# Side-chain requirements of a nanobody directed at an archaeal HEAT repeat protein

The target is a HEAT repeat domain-containing protein from a Thorarchaeota archaeon, and the sequence used here may represent only one domain of it.

Target sequence: MVDELLREIKSEDQQVVLNAIDRLGILPDSDATSALTACLKDPRYMVRLFAAVQLGERKDPSAIPSLIESLHDSSLFVRQTAAGALENIGGPKALAAVKKAEAEGLLLDELPDGIILGPV

The starting binder is a nanobody (VHH) of 126 residues: QVQLVESGGGLVQAGGSLRLSCAASGRNIRNFAMGWFRQAQGKEREFVATIILRNVLSYYTNSVKGRFTISRDDATNTVYLQMNSLKPEDTAIYYCAAAEDPDEYSVSRPEGYDYWGQGTQVTVSS

Computed backbone of the complex, before any changes:
């Protein structure tokens, strides 16, 4: 089962990848966290966004370093999702990183008027 | 291929509340961005709120923040807009919209949405 999902997250079909991410999110195996962390580097922002959601819901602290990197994602949606995931996992390192990202203006609470902020 | 039907509009006194519903059929909206827009008489259709992913990311125009809440119910394939502390300037036709492959540049703009409902009238009396 994990091996099948590892293949599916490499698919060029976004829907296949998103479905696999959902299934990885509920697996008890720690290999699922590693697979989801790899999805945080996918070039498709929807894949990165779904992976961040599932990592936060799993509450596995091993994802914290990768989620902190996602606070600087080129996508505002991914940055905000990573912040929520870090808050769900908790701990002083995760919460401090979210506070820092807020102070740097990375976590806007409203959409720009059609403008996406570039890399910070 | 997606049909959207709004309901729950009506006449309400200032300070009151309404809940709008948007029922989707044809396809599951789980992975869609779902938005609410409104159009007052003589004005352009304007962004109100959007929800990107399973109630995780939601964004609001400034004039409704803190008063309006967008949410989604996967079991009924329905999106909601809870409108509290209504003001006369909230009077408009409210439209539900759906985007299958949302673009971060355009989820606050009508051009970013592929499917639209017929609209439901909200009138707030002073």
């Amino acid at each position: 089962m994990v091996d099948e999902l590892l293949r599916e997250i490499k698919s060029e079909d976004q829907q296949v990848v998103l479905n696999a991410i959902d299934r990885l999110g509920i697996l008890p195996d720690s290999d699922a966290t590693s697979a989801l962390t790899a999805c945080l580097k996918d070039p498709r922002y929807m894949v990165r966004l779904f992976a961040a959601v599932q990592l936060g819901e799993r509450k596995d602290p091993s994802a914290i370093p990768s989620l902190i990197e996602s606070l600087h994602d080129s996508s505002l949606f991914v940055r905000q999702t990573a912040a929520g995931a870090l808050e769900n996992i908790g701990g002083p390192k995760a919460l401090a990183a979210v506070k820092k990202a807020e102070a740097e203006g990375l976590l806007l609470d409203e959409l720009p008027d059609g403008i996406i902020l570039g890399p910070v | 291929q997606v049909q959207l039907v709004e309901s729950g509009g009506g006449l309400v006194q200032a300070g009151g509340s309404l809940r709008l519903s948007c029922a989707a059929s044809g396809r599951n909206i789980r992975n869609f961005a779902m938005g609410w827009f409104r159009q007052a008489q003589g004005k352009e259709r304007e962004f109100v709120a959007t929800i990107i992913l399973r109630n995780v990311l939601s964004y609001y125009t400034n004039s409704v923040k803190g008063r309006f809440t967008i949410s989604r119910d996967d079991a009924t394939n329905t999106v909601y807009l809870q409108m509290n502390s209504l003001k006369p300037e909230d009077t408009a036709i409210y439209y539900c919209a759906a985007a299958e492959d949302p673009d971060e540049y355009s989820v606050s703009r009508p051009e970013g949405y592929d499917y639209w409902g017929q609209g439901t009238q909200v009138t707030v009396s002073s």

The site spans several target helices, where hydrophobic Leu49, Phe50, Val53 and Phe77 lie alongside polar Gln15, Asp22 and Gln80, and reaches the C-terminal segment around Leu111. The nanobody meets it mainly through its three complementarity-determining regions (CDRs). Numbering runs sequentially along each chain and follows no antibody scheme.

All structures and binding outcomes here are computed predictions, with no affinity measurement behind them. Each candidate is made from, and compared with, the best design so far, called the template.

## CDR1 and CDR2 on the helical face

R30G in the binder is expected to lower affinity for the target, so the starting design remains the template. Arg30 only grazes target Asn19, and glycine makes no lasting contact. So small a change in contacts explains little, although glycine may make CDR1 more flexible and costlier to order.

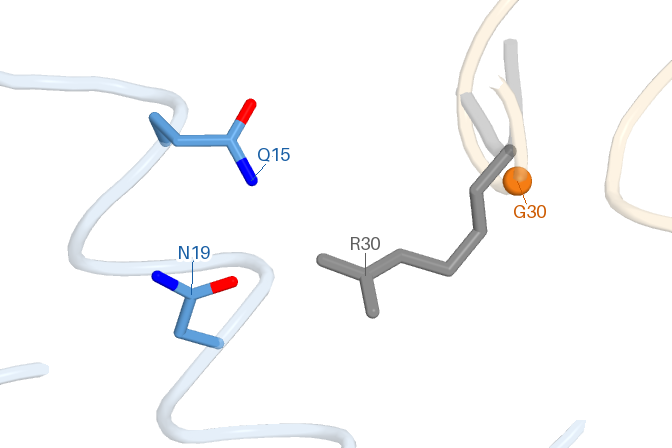
R30G near target Gln15 and Asn19, with the old side chain in gray, the new one in orange and target residues in blue. Here and below, any dashes link polar atoms that lie close in one sampled model; only those that persist from model to model count as bonds in the text.

Grafting L57S onto the template loosens its predicted grip on the target, and the substitution is dropped. Leu57 in CDR2 rests against target Phe77 and Gln80, whereas the serine variant cannot be placed reliably. A short hydroxyl side chain is probably a poor cover for this partly aromatic surface.

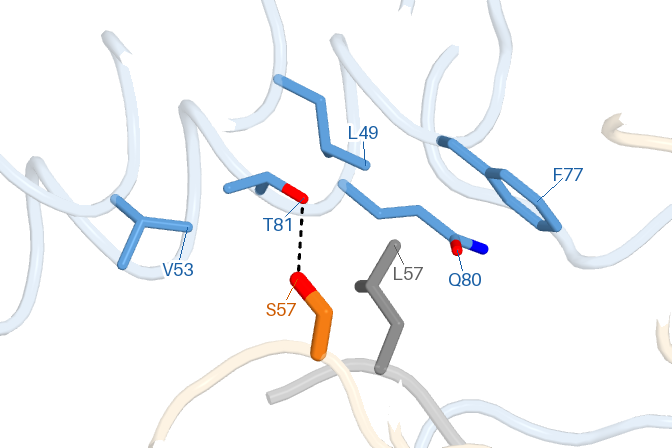
L57S with target Leu49, Val53, Phe77, Gln80 and Thr81.

The combination of R30Q, N31I and Y105V appears to impair predicted binding and is set aside. Asn31 hydrogen-bonds to target Gln15 and leans on Phe50, while Ile31 holds neither. Binder positions 30 and 105 make marginal contact at most, before or after. The loss at position 31 is a plausible cause, but it is not isolated.

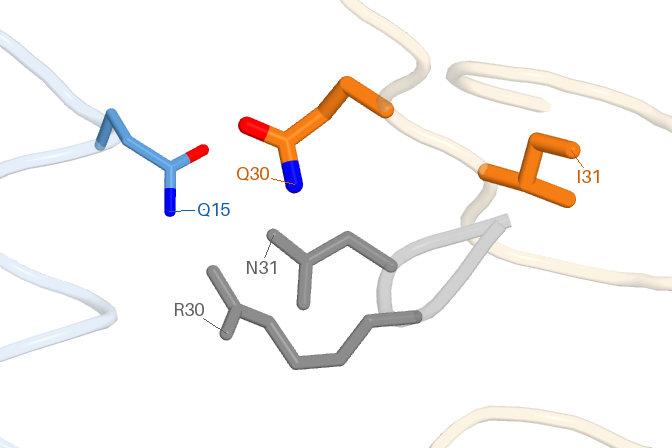
N31I and R30Q near target Gln15, with the old binder laid onto the new pose.

Bearing L53I, Y59R and E104K, the binder is predicted to bind far less strongly, and the template stands. There, Leu53 covers target Leu49, Phe50 and Val53, while Tyr59 and Glu104 both meet Phe77 and hydrogen-bond to Gln80 and Ser75, respectively. The candidate has no dependable pose. Placing positive charges beside a hydrophobic ring may be responsible, though the substitutions cannot be separated.

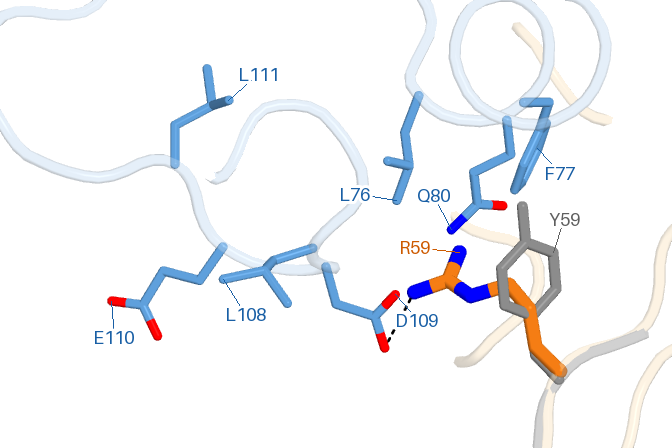
Y59R with target Leu76, Phe77, Gln80 and the stretch from Leu108 to Leu111.

The N31F, L53P and D101E variant engages the target more strongly in the model and becomes the template. Phe31 trades the hydrogen bond of asparagine for packing against target Gln15 and Leu18, while retaining Phe50. Pro53 sits on Met46 and Phe50, giving up Leu49 and Val53, and binder Arg54 now lies across Phe50 and Val53. Glu101, like the aspartate before it, is peripheral. Better burial of nonpolar surface is a reasonable explanation for the group's effect.

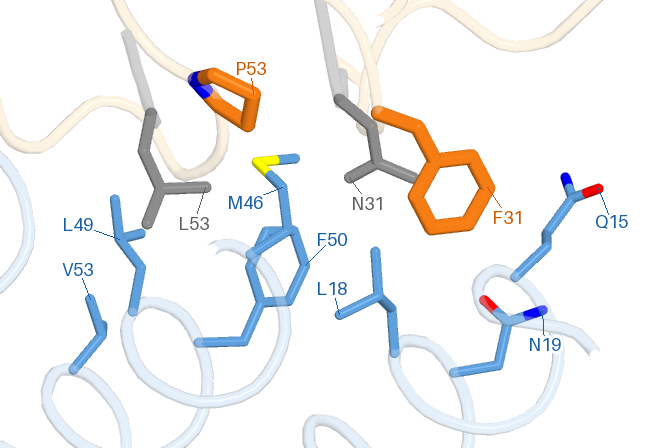
N31F and L53P with target Gln15, Leu18, Asn19, Met46, Leu49, Phe50 and Val53.

## CDR2 and the C-terminal segment

S58A is expected to raise affinity and is carried forward. Serine and alanine make the same backbone hydrogen bond with target Gly118, so the difference lies in their surroundings. Binder Ile51 now reaches target Val120, Tyr59 reaches Ile115, and Tyr60 hydrogen-bonds to the backbone of Pro119. Removing the hydroxyl may let this largely nonpolar segment settle more closely against the nanobody.

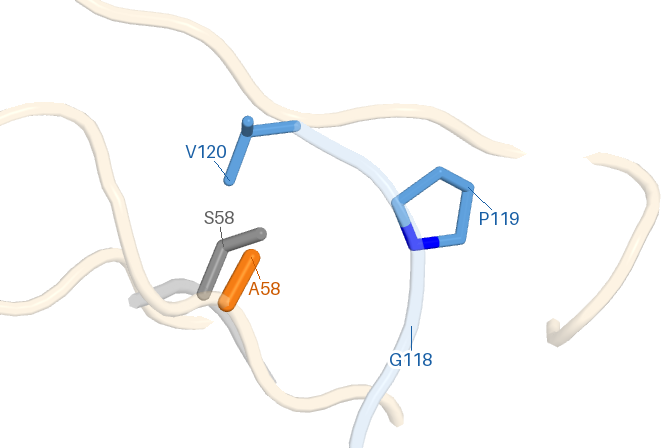
S58A with target Gly118, Pro119 and Val120.

Introducing A58L, Y59H and D103E greatly loosens the modelled grip, and none is kept. Leu58 loses the backbone bond to target Gly118. Tyr59 had spanned Phe77, Leu111, Ile115, Ile116 and Leu117, of which histidine retains only Phe77, while binder position 103 stays marginal. The pose shifts, and the backbone pairing of binder Tyr60 with target Ile116 disappears. Crowding at position 58, a smaller and more polar ring at 59, or both could dislodge the segment.

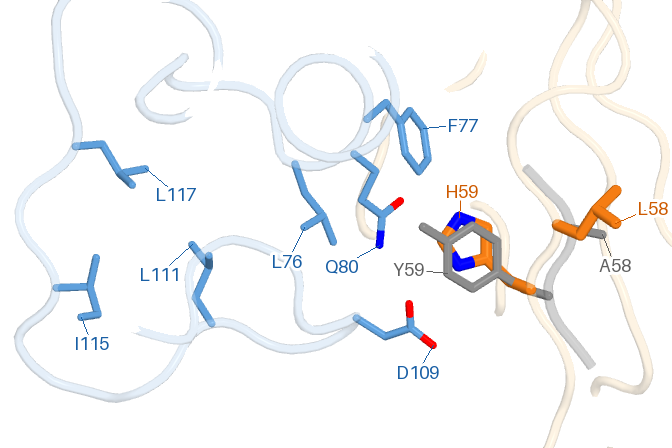
Y59H and A58L with target Phe77, Gln80, Leu111, Ile115 and Leu117.

## CDR3 and the polar contacts

E101K appears to have little effect on predicted binding, so glutamate stays. In the current template, Glu101 hydrogen-bonds to target Gln14, whereas lysine merely brushes Tyr45. Tolerance of a charge reversal suggests an exposed position whose hydrogen bond contributes little.

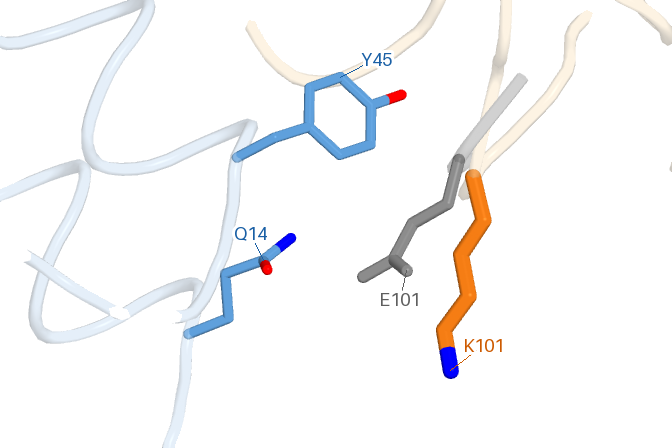
E101K with target Gln14 and Tyr45.

With R30S, E104I and S108K, the binder is predicted to bind much less strongly, and the candidate is discarded. Serine gives up the hydrogen bond to target Asn19 and the salt bridge to Asp22 that Arg30 makes in this template. Ile104 keeps the packing of glutamate on Leu76 and Phe77 but loses Leu111. Lys108 leaves Ile115, which serine touched, to pair with Asp109. The pose moves and the Gly118 backbone bond is lost, so the new salt bridge seems insufficient compensation.

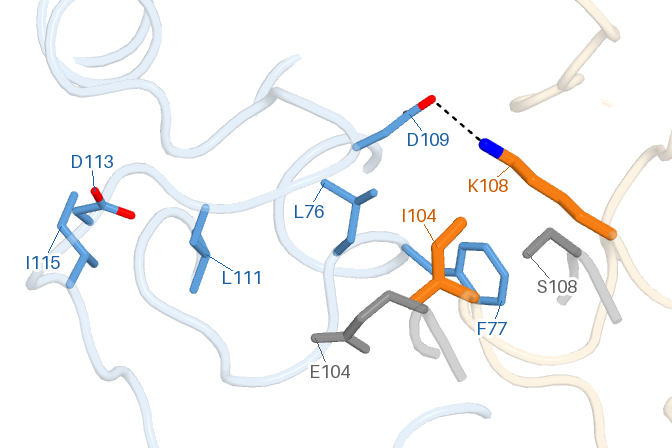
E104I and S108K with target Leu76, Phe77, Asp109, Leu111, Asp113 and Ile115.

The P102V variant engages the target about as strongly as the template in the model and is not adopted. Both residues hydrogen-bond to target Tyr45 through the binder backbone, which probably explains why the side chain can change.

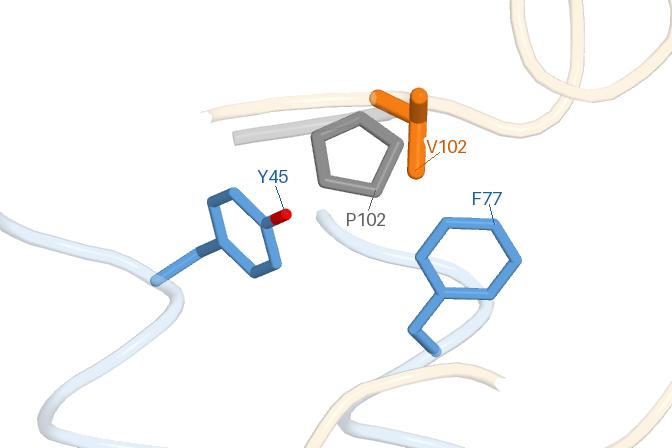
P102V with target Tyr45 and Phe77.

Together, R30S, R54F and P102L are expected to leave affinity essentially intact, and the template is unchanged. Both arginines lose their salt bridges to target Asp22, and Ser30 finds no stable partner. Phe54 lies against Met46, Leu49 and Phe50, where arginine covered Phe50 and Val53, and Leu102 preserves the backbone bond to Tyr45. Hydrophobic packing may offset the lost charge pairs. Arg30 is evidently dispensable in this setting.

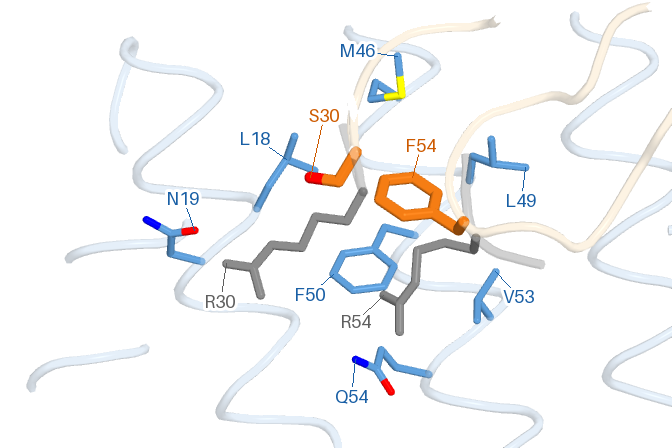
R54F and R30S with target Leu18, Asn19, Met46, Leu49, Phe50 and Val53.

Grafting F31Q, R54Y and S108K onto the template weakens its predicted hold, and they go no further. Gln31 hydrogen-bonds to target Gln15 and Asn19 and keeps Phe50, but loses Leu18. Tyr54 retains its predecessor's packing and replaces the salt bridge with hydrogen bonds to target Asp22 and Gln54. Lys108 moves from Ile115 to Leu111. As in the earlier Lys108 candidate, the pose shifts and contacts with Ile115 and Val120 vanish, which casts suspicion on the lysine without isolating it.

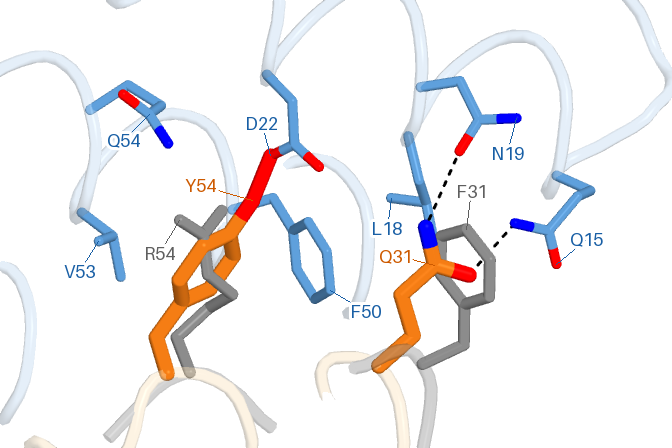
F31Q and R54Y with target Gln15, Leu18, Asn19, Asp22, Phe50, Val53 and Gln54.

## Phe77 and the neighbouring surface

The set I52F, A58I and Y59K appears to impair predicted binding severely and is rejected. Phe52 adds target Tyr45 and Met46 to the Phe77 contact of isoleucine. However, Ile58 loses the bond to Gly118, Lys59 keeps none of the tyrosine's packing, and the pose changes. This resembles the earlier joint replacement of Ala58 and Tyr59, and says little about Phe52 itself.

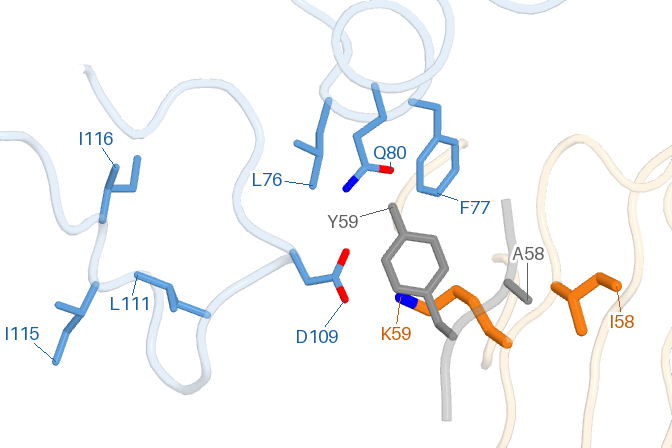
Y59K and A58I with target Phe77, Gln80, Leu111, Ile115 and Ile116.

Bearing I52L alone, the binder is predicted to bind more strongly, and this candidate becomes the template. Both isomers rest on target Phe77. Elsewhere, binder Val56 gains contact with target Val53, while Glu104 loses Leu111. These changes do not clearly explain the gain, though leucine's more distal branch may fit the ring better.

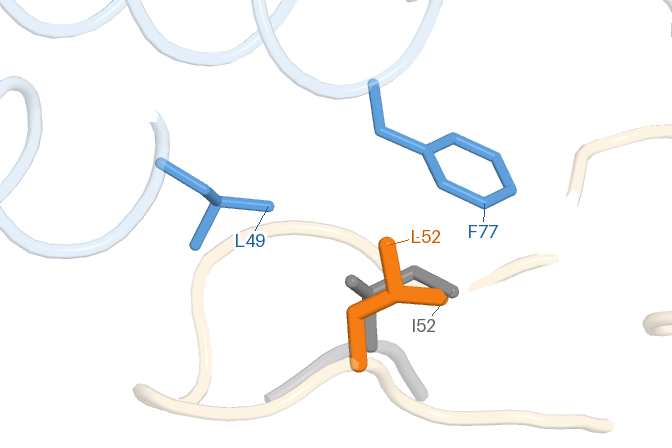
I52L with target Leu49 and Phe77.

The P102V, V107L and S108G variant matches the template in modelled binding and does not replace it. Val102 maintains the backbone bond to target Tyr45. Leu107 keeps the Phe77 contact of valine and extends to Ile115, from which position 108 largely withdraws on becoming glycine. The gain and loss may simply cancel.

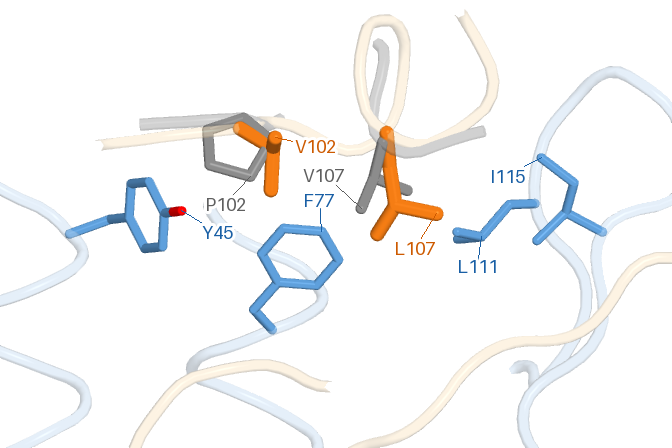
V107L and P102V with target Tyr45, Phe77, Leu111 and Ile115.

N28S, R54G and V107L are expected to leave affinity about the same, so the template is retained. Binder position 28 has no persistent contact either way, and Leu107 stays on target Phe77. Gly54 forfeits salt bridges to target Asp22 and Glu57, along with most packing on Phe50 and Val53. Arg54 may therefore contribute less than its contacts imply, unless other changes, such as binder Tyr59 bonding to target Gln80, compensate.

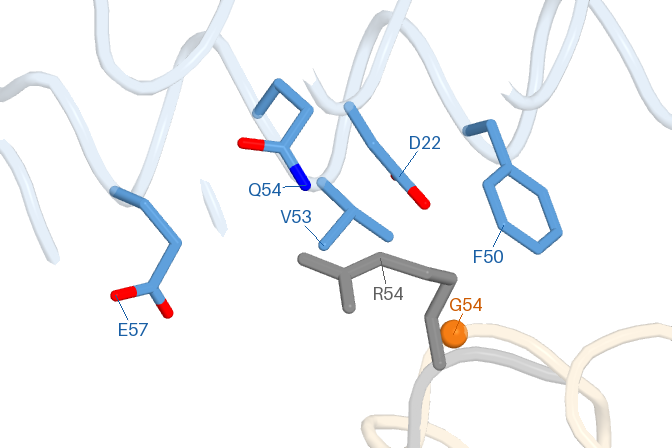
R54G with target Asp22, Phe50, Val53, Gln54 and Glu57.

Adding A33P, V107L and S108G improves the predicted grip, and all are carried forward. Ala33 has no stable partner, whereas Pro33 rests on target Met46 and may also stiffen CDR1. Leu107 again takes over the Phe77 contact, and Gly108 only skims Ile115. Since that pair gave no gain alongside P102V, proline is the likeliest contributor, although it is never tested alone.

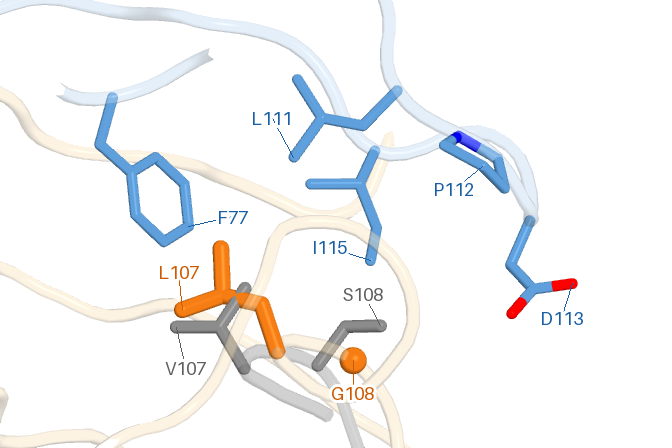
V107L and S108G with target Phe77, Leu111, Pro112, Asp113 and Ile115.

The combination of R54G, P102V and S106T appears to leave predicted binding unchanged and is not adopted. Glycine again gives up the salt bridge to target Asp22 and most of the packing, while binder Arg30 and Phe31 pick up Phe50, perhaps in compensation. Val102 keeps the backbone bond to Tyr45, and neither serine nor threonine at position 106 holds a contact.

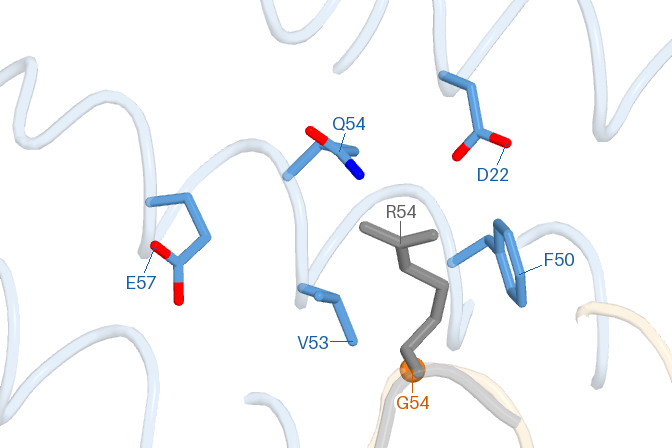
R54G beside target Asp22, Phe50, Val53, Gln54 and Glu57.

## What the target asks of a binder

The best design overall carries N31F, A33P, I52L, L53P, S58A, D101E, V107L and S108G. It is predicted to bind far better than the starting nanobody, and its interface is modelled with confidence.

Final sequence: QVQLVESGGGLVQAGGSLRLSCAASGRNIRFFPMGWFRQAQGKEREFVATILPRNVLAYYTNSVKGRFTISRDDATNTVYLQMNSLKPEDTAIYYCAAAEEPDEYSLGRPEGYDYWGQGTQVTVSS

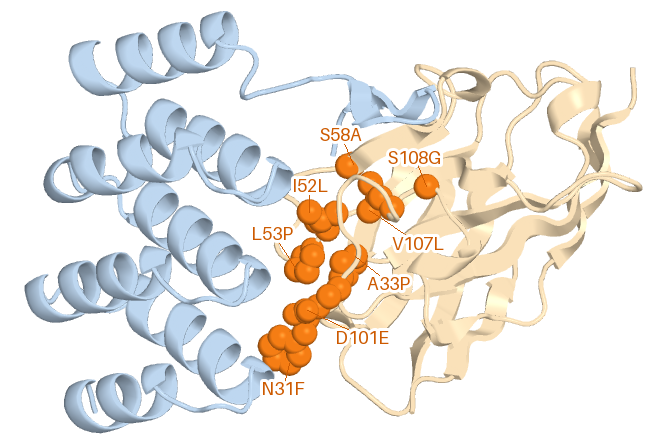
The final complex, with the target in pale blue, the binder in pale orange and side chains that differ from the start as orange spheres.

The predictions favor hydrophobic cover for target Phe77, supplied by binder Leu52, Leu57, Tyr59 and Leu107. The preference for leucine is directly supported at positions 52 and 57. On the adjoining helices, they favor an aromatic residue at binder position 31 against target Leu18, and compact prolines at 33 and 53 against Met46, although these arrived in combinations.

They also favor close pairing with the target's C-terminal segment. Binder Ala58, Tyr60 and Asn62 form backbone hydrogen bonds with target Gly118, Ile116 and Gly114, while Tyr59 links Phe77 to Leu111, Ile115 and Leu117. This arrangement seems to need a small nonpolar residue at position 58 and a large aromatic one at 59. Binder positions 54, 101 and 102 are more permissive, and additional salt bridges or side-chain hydrogen bonds do not reliably improve predicted affinity.

The predictions argue against glycine at binder position 30 and serine at 57. On the weaker evidence of combined substitutions, they also discourage bulky residues at 58, replacing Tyr59 or Glu104, and lysine at 108.